Antibody mutations against 50S ribosomal protein L24

A phenylalanine on one strand stood out as the only aromatic residue at this site on 50S ribosomal protein L24 from Flavobacteriales. The site also included basic side chains, several loops and an isoleucine-rich N-terminal strand. All structures and binding outcomes here came from computed models of the complex, and none was measured.

Target sequence: MSTIIIGNIHENIKCESFKDPETGRIRVRPLKGQGLPTNLLIECSSKERMAHLEGTKFITENVKVCKKTDGRVYLRAKDQKITKIM

Starting antibody Fv: VH: QVQLVESGGGVVRPGRSLRLSCAASGFLLDAYNMNWVRQAPGKGLEWVAYISLDGNNKYYRDSVKGRFTISRDDSKNTLYLQMNSLRTEDTAVYYCARKNWAVVGLVYVESGLDVWGLGTTVTVSS VL: DIVMTQSPLSLSVTPGEPASISCRSSQSLVNSYGVNLLDWYLQKPGHSPQLLIYLASKRFSGVPDRFSGSGSGTEYTLKISRVEAEDVGVYYCMQSLQWPLTFGQGTKLEIK

A model of the two together, with the target as the first chain:
């Protein structure tokens, strides 16, 4: 069974923008195969996220596994930064 | 609204094949580990197969191993179960089910099967 | 395989009275982080199963607070403080510690 530790840092995580079918908003998620569940959304710059077409791929320097006060787990991009790749 | 809908069940003779589909709506399938669970007529629940969200880990109950293949096509938001060399003991209603996630302290773990489909009936009879 | 044994297998309850269902596992269901990997499901007549309790004691969204789960290690209990007509069905425990995932035999709850 899969287990993720809150507070851990994951380096060089590739991610993509997508339209969340539940909310209709553009969000960012990690790409598959990097040891992170793809339902963990990446908190990152909305300017950079919204500057590109849906489905654009990015890389982060790292992400930290975080938990909100309401219990929701998410990933925080270092410096809110995502960098477009192909 | 979050939903799973199975299809592809039917009546077949032993030794034949069927392919079950499970269409997800209201959520992205690729964010979740997915399962097939079956229930023979008048019997209890029996886990059949599991596939990880990245597709890299698959597990099967022993009685179907080598005959059944679980797969996912995340571009179609659909889970599959390919059932080969069917036997009469495979007769059941087949459900797909989503494995949820939960936080316990500093640990984020797989939790309960929180979304179930309506089921599709497979009958293997001579 | 981890064997899950439910008790009783059948239960007939007067409306408004409590009910208790036991689930025993052939080995501990506690993972290396101290989490009990045991869930409870209800299957109402003619319906798909639905999640009631996850991780031994956590109520799933929308489940009435008259349902509670407890236990650790190899022994777990589902309690209904006051049974209602809508609680009729078959209750299953399931372990998620080891492959294959395994269910208990089920407990059929009926109204007297």
């Amino acid at each position: 069974m899969s287990t993720i530790i809150i507070g851990n840092i994951h380096e060089n995580i590739k991610c993509e923008s997508f339209k969340d079918p539940e909310t209709g908003r553009i969000r960012v998620r990690p790409l598959k195969g990097q040891g992170l569940p793809t339902n963990l959304l990446i908190e990152c710059s909305s300017k950079e996220r919204m500057a590109h077409l849906e489905g654009t791929k990015f890389i982060t320097e790292n992400v930290k596994v975080c938990k909100k006060t309401d219990g929701r787990v998410y990933l925080r991009a270092k410096d809110q930064k995502i960098t477009k790749i192909m | 609204q979050v939903q799973l809908v199975e299809s592809g069940g039917g009546v077949v003779r032993p030794g034949r094949s069927l392919r079950l589909s499970c269409a997800a709506s209201g959520f992205l399938l690729d964010a979740y580990n997915m399962n097939w669970v079956r229930q023979a007529p008048g019997k209890g629940l029996e886990w059949v197969a599991y596939i990880s969200l990245d597709g890299n880990n698959k597990y099967y109950r022993d009685s179907v191993k080598g005959r059944f293949t679980i797969s996912r096509d995340d571009s179609k938001n659909t889970l599959y179960l390919q059932m080969n060399s069917l036997r009469t003991e495979d007769t059941a209603v087949y459900y797909c089910a989503r494995k949820n996630w939960a936080v316990v302290g500093l640990v984020y773990v797989e939790s309960g099967l929180d979304v179930w489909g309506l089921g599709t009936t497979v009958t293997v009879s001579s | 395989d981890i064997v899950m044994t439910q008790s009783p297998l059948s239960l007939s309850v007067t409306p408004g009275e409590p009910a208790s269902i036991s689930c025993r596992s052939s080995q501990s269901l506690v993972n290396s982080y101290g989490v009990n990997l045991l869930d409870w499901y209800l299957q109402k007549p003619g319906h798909s199963p639905q999640l009631l309790i996850y991780l031994a004691s956590k109520r799933f969204s929308g489940v009435p607070d008259r349902f509670s789960g407890s236990g650790s290690g190899t022994e777990y209990t589902l309690k209904i403080s006051r049974v209602e007509a809508e609680d009729v069905g078959v209750y299953y425990c399931m372990q998620s510690l080891q492959w294959p995932l395994t269910f208990g035999q089920g407990t059929k709850l009926e109204i007297k």

Residues were numbered sequentially along each chain, without an antibody numbering scheme. In the starting model, heavy L28 lay against target F18 and P21, while heavy D30 and D74 formed salt bridges with target R29 and K32, respectively. In CDR-H3, heavy L106, Y108 and E110 paired their backbones with target I6, I4 and S2. Each mutant was built on the best design so far, the incumbent, and compared with it.

Mutant 1. Heavy G26W, V103A and L106N gave what was expected to be a stronger binder, and it became the incumbent. In CDR-H1, heavy W26 brushed target P21 as well as E22. In CDR-H3, heavy A103 traded packing against target V73 for light contact with I6, K67, G71 and V73. Heavy N106 stopped packing against target I6 but kept their backbone hydrogen bond. The heavy G105 backbone gained a bond to target K67, and heavy Y108 reached target P37 and N39. The loop may have settled better, though this mutant could not separate the three contributions.

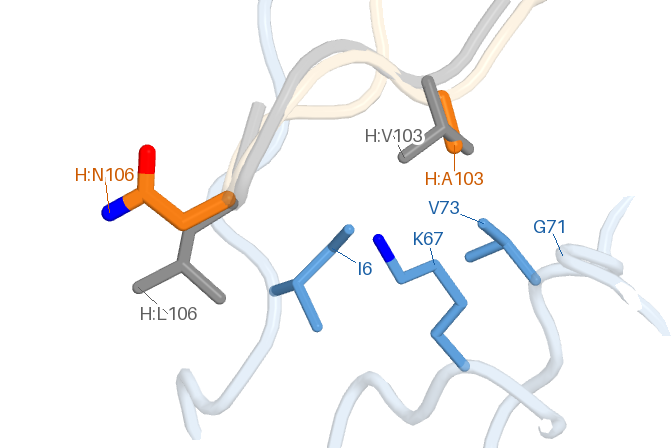
Heavy V103A and L106N are shown with old side chains in gray, new ones in orange, and target I6, K67, G71 and V73 in blue. Dashes in these pictures mark polar contacts in a single prediction; some don't hold up in repeat predictions, and the text doesn't count them.

Mutant 2. With heavy W101Y in CDR-H3, binding was expected to stay about the same, so the incumbent remained. Tryptophan had rested against target S2, P37 and N39, whereas tyrosine kept P37 and hydrogen bonded to S2. Heavy Y108 lost its bond to target N39, so the gains and losses plausibly cancelled.

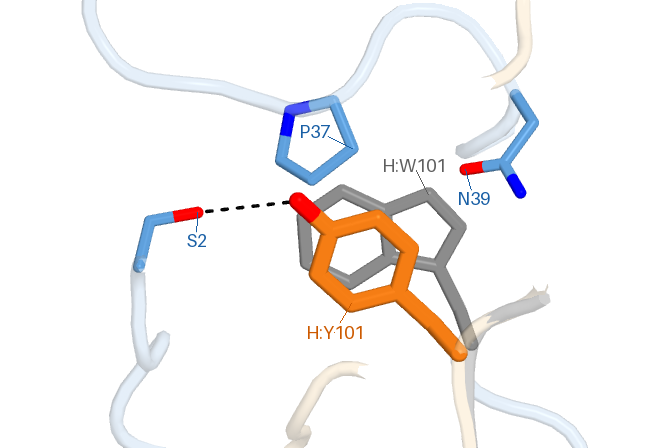
Heavy W101Y is shown beside target S2, P37 and N39.

Mutant 3. Heavy L53D in CDR-H2 was expected to make a much stronger binder and was carried forward. Leucine's packing against target P37 gave way to a hydrogen bond from the aspartate's backbone to target K32. CDR-H1 changed too: heavy W26 paired backbones with target E22, heavy D30 moved its backbone bond from target T38 to K32, and heavy Y32 settled against target N39. A negative charge probably suited the lysine's surroundings and helped seat both loops.

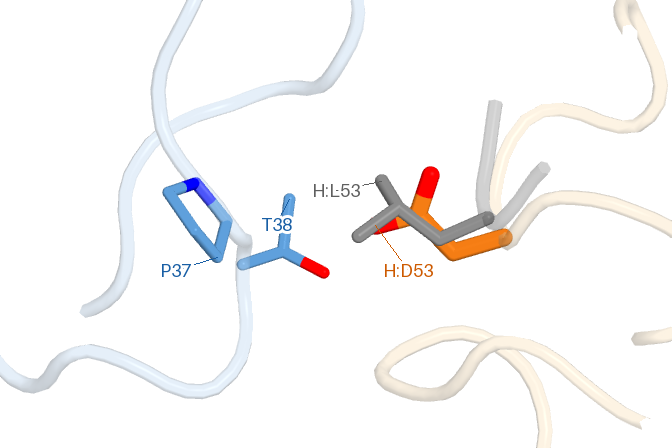
Heavy L53D appears with target P37 and T38.

Mutant 4. Combining heavy D53S and W101A produced what was expected to be a weaker binder, and neither was kept. Serine preserved the backbone bond to target K32, but alanine lost tryptophan's contacts with target S2 and P37. Heavy V109 also came off target T3, and light W99 off target M1. The missing charge, the missing ring or both could have been responsible.

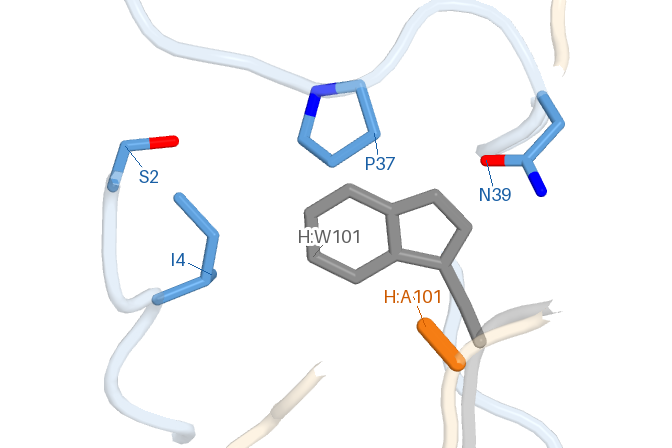
Heavy W101A is drawn among target S2, I4, P37 and N39.

Mutant 5. Heavy W101Y, now alongside heavy D53, was expected to be a weaker binder and was set aside. Tyrosine kept target P37 but this time had no bond to replace the packing against S2. Heavy N100 gained a hydrogen bond to target N39, while heavy W26 lost its bond to target E22 and heavy D30 its packing against target K32. The mutation's effect apparently depended on its background.

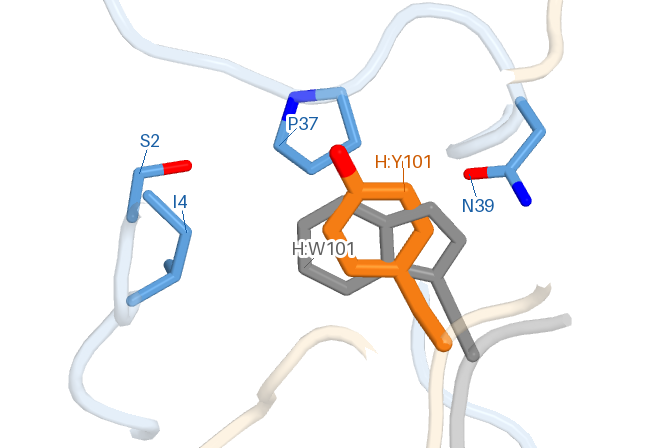
Target S2, I4, P37 and N39 accompany heavy W101Y.

Mutant 6. Heavy A31L and V107T were expected to yield a much weaker binder, leaving the incumbent in place. In CDR-H1, alanine had rested on target N39, and leucine also reached F18, R29 and T38. In CDR-H3, threonine met target T3 as valine had. Heavy D30 and D53 gained bonds to target T38, but heavy W26, D30 and Y32 lost the contacts acquired in mutant 3. The bulkier leucine may have displaced its own loop, although it was never tried alone.

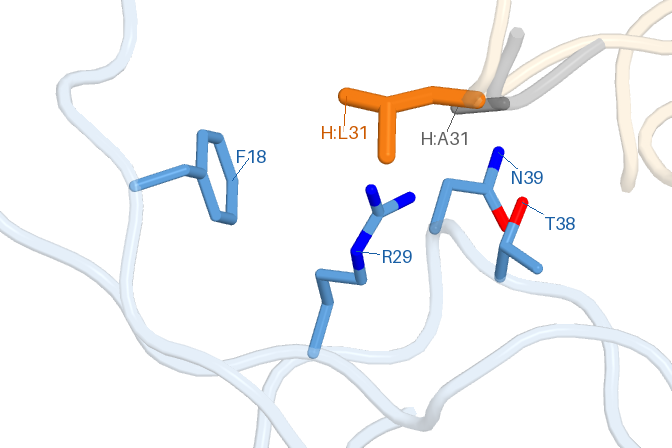
Heavy A31L is shown with target F18, R29, T38 and N39.

Mutant 7. Heavy W101Y with A102G was expected to be a stronger binder and took over as incumbent. Tyrosine again kept target P37 and lost S2, and heavy N100 bonded to target N39. Target K32 lost its salt bridge with heavy D74 and its packing with heavy D30, while heavy V107 eased off target T3. Only the glycine distinguished this sequence from mutant 5, yet neither residue at heavy 102 made steady target contact. Its backbone freedom may have helped CDR-H3 accommodate the tyrosine.

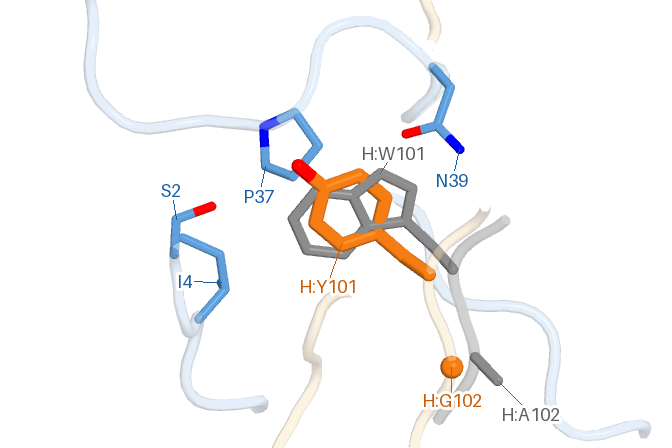
Heavy W101Y and A102G appear near target S2, I4, P37 and N39.

Mutant 8. A much weaker binder was expected from heavy Y32D in CDR-H1, and it was dropped. A hydrogen bond to target N39 replaced the ring's packing there. Heavy D53 also bonded to target T38, and heavy D54 and D74 engaged target K32. These additions apparently could not offset losing the aromatic surface, or the cost of partly burying a charge.

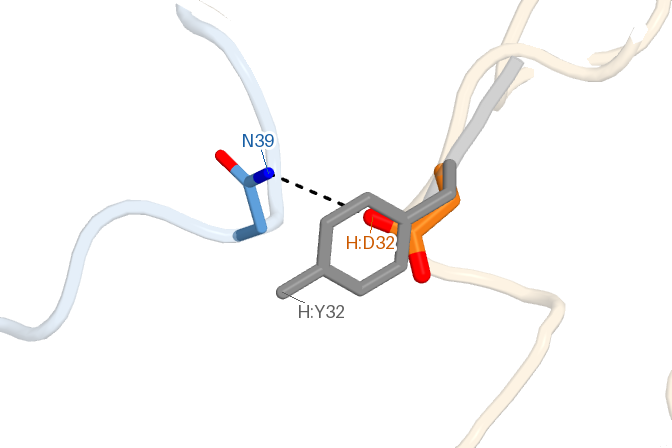
Heavy Y32D is drawn next to target N39.

Mutant 9. Heavy L28V, Y108N and V109I were expected to make a much weaker binder and were not retained. Heavy V28 still met target F18 and P21, heavy I109 pressed more closely on target T3, and heavy W26 packed against target P21. Heavy N108 kept the backbone bond and the packing with target I4 and V73, but lost P37 and L40. That shorter reach was the likeliest cause, though it was not isolated.

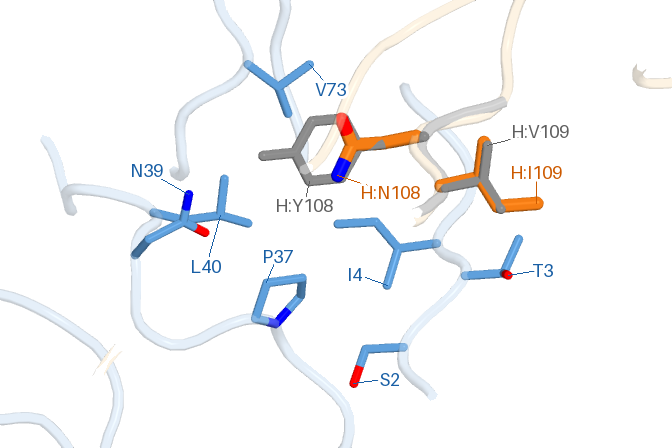
Heavy Y108N and V109I are shown with target S2, T3, I4, P37, N39, L40 and V73.

Mutant 10. Light F60A in CDR-L2 was expected to bind about as well as the incumbent, which stayed. Neither side chain made lasting contact with the target, consistent with a position outside the interface.

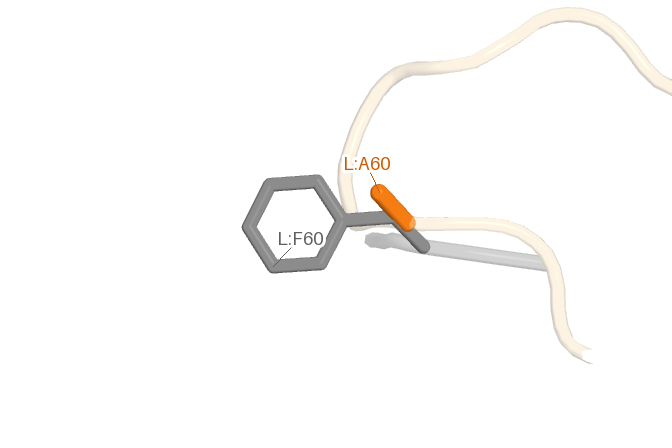
Light F60A is shown with no target residue close enough to draw.

Mutant 11. Heavy N100H and V104L in CDR-H3 left expected binding essentially unchanged and were not adopted. Histidine lost asparagine's hydrogen bond to target N39, and heavy 104 had no steady contact before or after. That bond therefore seemed dispensable.

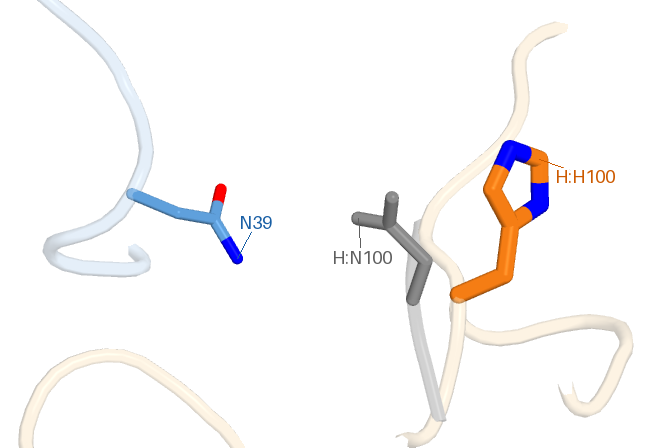
Heavy N100H appears beside target N39.

Mutant 12. Pairing heavy N100H with V107I gave what was expected to be a comparable binder, so the incumbent held. Histidine again lost target N39, but heavy Y108 and the heavy A31 backbone bonded to it instead. Isoleucine packed against target T3, where valine had only skimmed the strand. The contacts seemed to have been redistributed without net benefit.

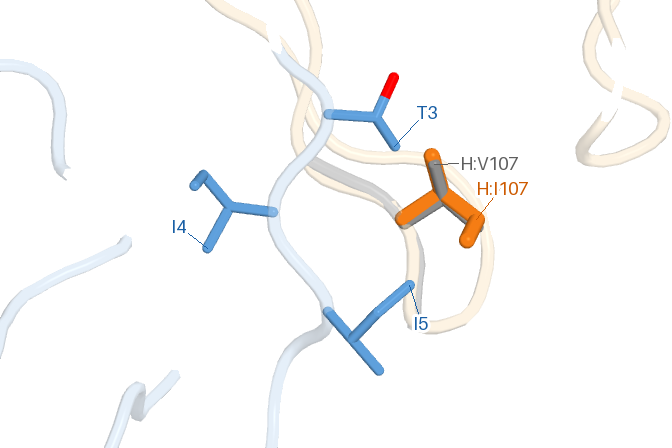
Heavy V107I is drawn alongside target T3, I4 and I5.

Mutant 13. Heavy D53K with light S96I was expected to be a much weaker binder and was discarded. Lysine kept the backbone bond to target K32 and added packing against P37 and T38, while light I96 in CDR-L3 newly grazed target M1. Heavy D74 regained its salt bridge and heavy Y101 bonded to target S2, but heavy W26 and D30 lost their backbone bonds to target E22 and K32. A positive charge near target K32 plausibly unsettled this region, although the light mutation could have contributed.

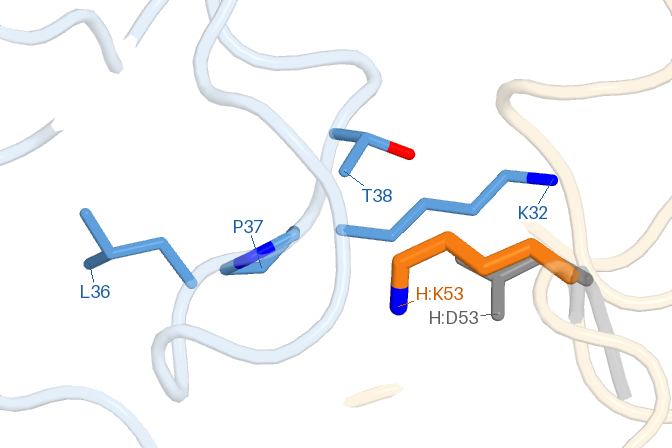
Heavy D53K is shown with target K32, L36, P37 and T38.

Mutant 14. Together, heavy N100H, V104L and V107I were expected to make neither a stronger nor a weaker binder, and the incumbent stood. Histidine lost the bond to target N39, leucine found no steady partner, and isoleucine only skimmed target T3 through I6, as valine had. The extra hydrophobic bulk apparently had little to rest against.

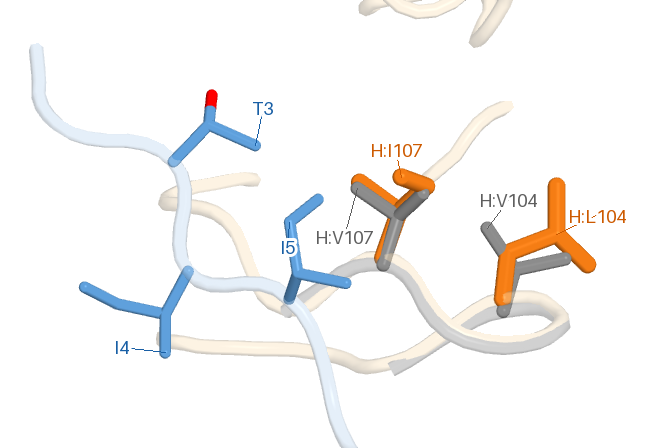
Heavy V107I and V104L appear with target T3, I4 and I5.

Mutant 15. Heavy Y32G and light L101G were expected to give a weaker binder and were not kept. Light 101 in CDR-L3 had no steady target contact in either form, whereas heavy G32 lost the packing against target N39. Backbone bonds from heavy W26 to target E22, and from heavy D30 and D53 to target K32, disappeared, and both aspartates bonded to target T38 instead. Read with mutant 8, this suggested that the tyrosine ring mattered.

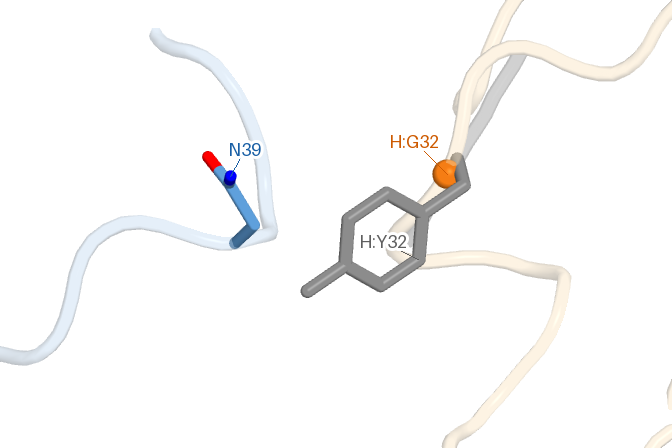
Heavy Y32G is shown near target N39.

Mutant 16. Heavy A103V, a return to the starting residue, was expected to be a weaker binder, so alanine stayed. Valine packed against target I6, where alanine had lightly touched I6, K67 and V73. The contacts alone did not explain the decline, but a small side chain may have fitted this part of CDR-H3 more easily.

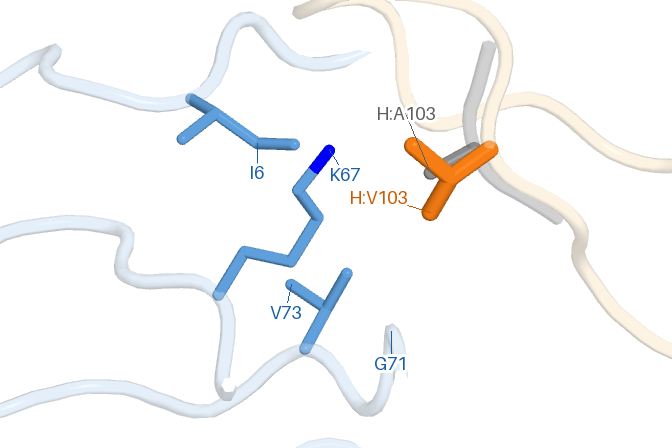
Heavy A103V is drawn among target I6, K67, G71 and V73.

Mutant 17. Heavy V109P was expected to be a much weaker binder and was rejected. Valine had only grazed target T3, and the mutant could not be placed reliably enough to read its contacts. Proline restricts the backbone and lacks an amide hydrogen, so it may have distorted the segment paired with the target strand.

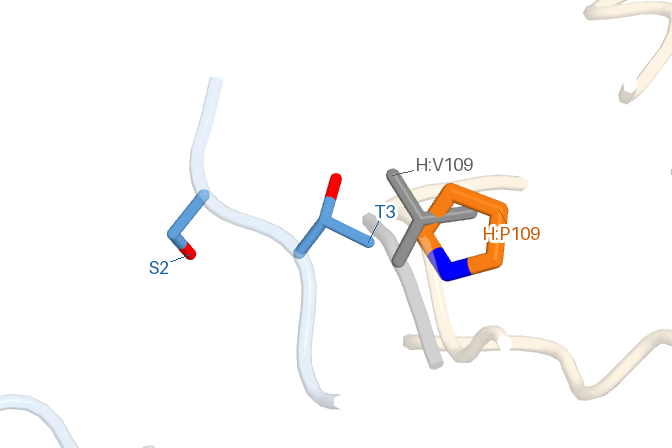
Heavy V109P appears beside target S2 and T3.

Mutant 18. Heavy E110Y plus light S96L was expected to produce a weaker binder, and the incumbent remained. In CDR-H3, tyrosine packed against target M1, which glutamate had merely brushed, while light 96 had no steady contact either way. Heavy D53 lost its backbone bond to target K32. That loss may have outweighed the new packing, but could not be assigned to either mutation.

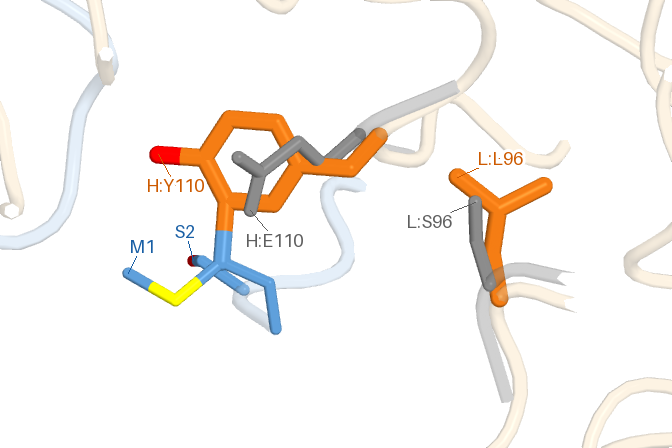
Heavy E110Y and light S96L are shown with target M1 and S2.

The best design overall was mutant 7, which was expected to be a much stronger binder than the start and had a confidently predicted interface. It carried heavy G26W, L53D, W101Y, A102G, V103A and L106N, with the light chain unchanged.

Final sequence: VH: QVQLVESGGGVVRPGRSLRLSCAASWFLLDAYNMNWVRQAPGKGLEWVAYISDDGNNKYYRDSVKGRFTISRDDSKNTLYLQMNSLRTEDTAVYYCARKNYGAVGNVYVESGLDVWGLGTTVTVSS VL: DIVMTQSPLSLSVTPGEPASISCRSSQSLVNSYGVNLLDWYLQKPGHSPQLLIYLASKRFSGVPDRFSGSGSGTEYTLKISRVEAEDVGVYYCMQSLQWPLTFGQGTKLEIK

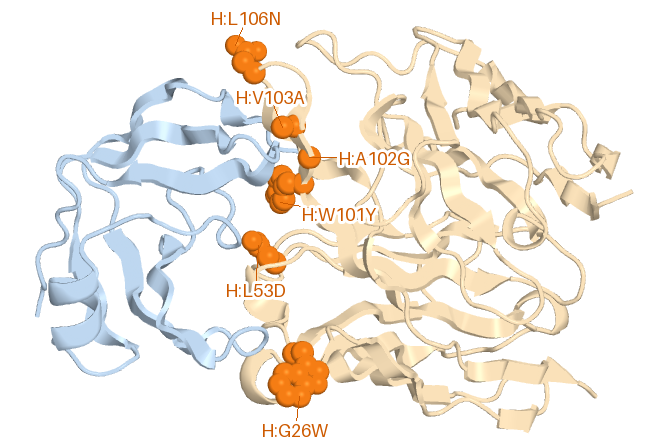
The whole final complex is shown with the target in pale blue, the binder in pale orange and side chains that differ from the start as orange spheres.

For this target, the predictions favored a CDR-H3 running along the N-terminal strand, with backbone bonds from heavy N106 and Y108 to target I6 and I4, and light Y33 resting on target T3 and I5. The preferred loop had a large ring at heavy 108 spanning target I4, P37, L40 and V73, another at heavy 101 against target P37, and a small residue at heavy 103. Tyrosine at heavy 101 came out ahead only with glycine beside it.

Across the rest of the site, the models favored aspartates at heavy 30 and 53 near target R29 and K32, a hydrophobic heavy 28 against target F18 and P21, and backbone pairing between heavy 26 and target E22. Target N39 was best served by a small heavy 31 and an aromatic heavy 32. The predictions argued against proline at heavy 109 and removing the ring at heavy 32. Less certainly, because the mutations came in combinations, they also disfavored a positive heavy 53, a bulky heavy 31 and a shortened heavy 101 or 108.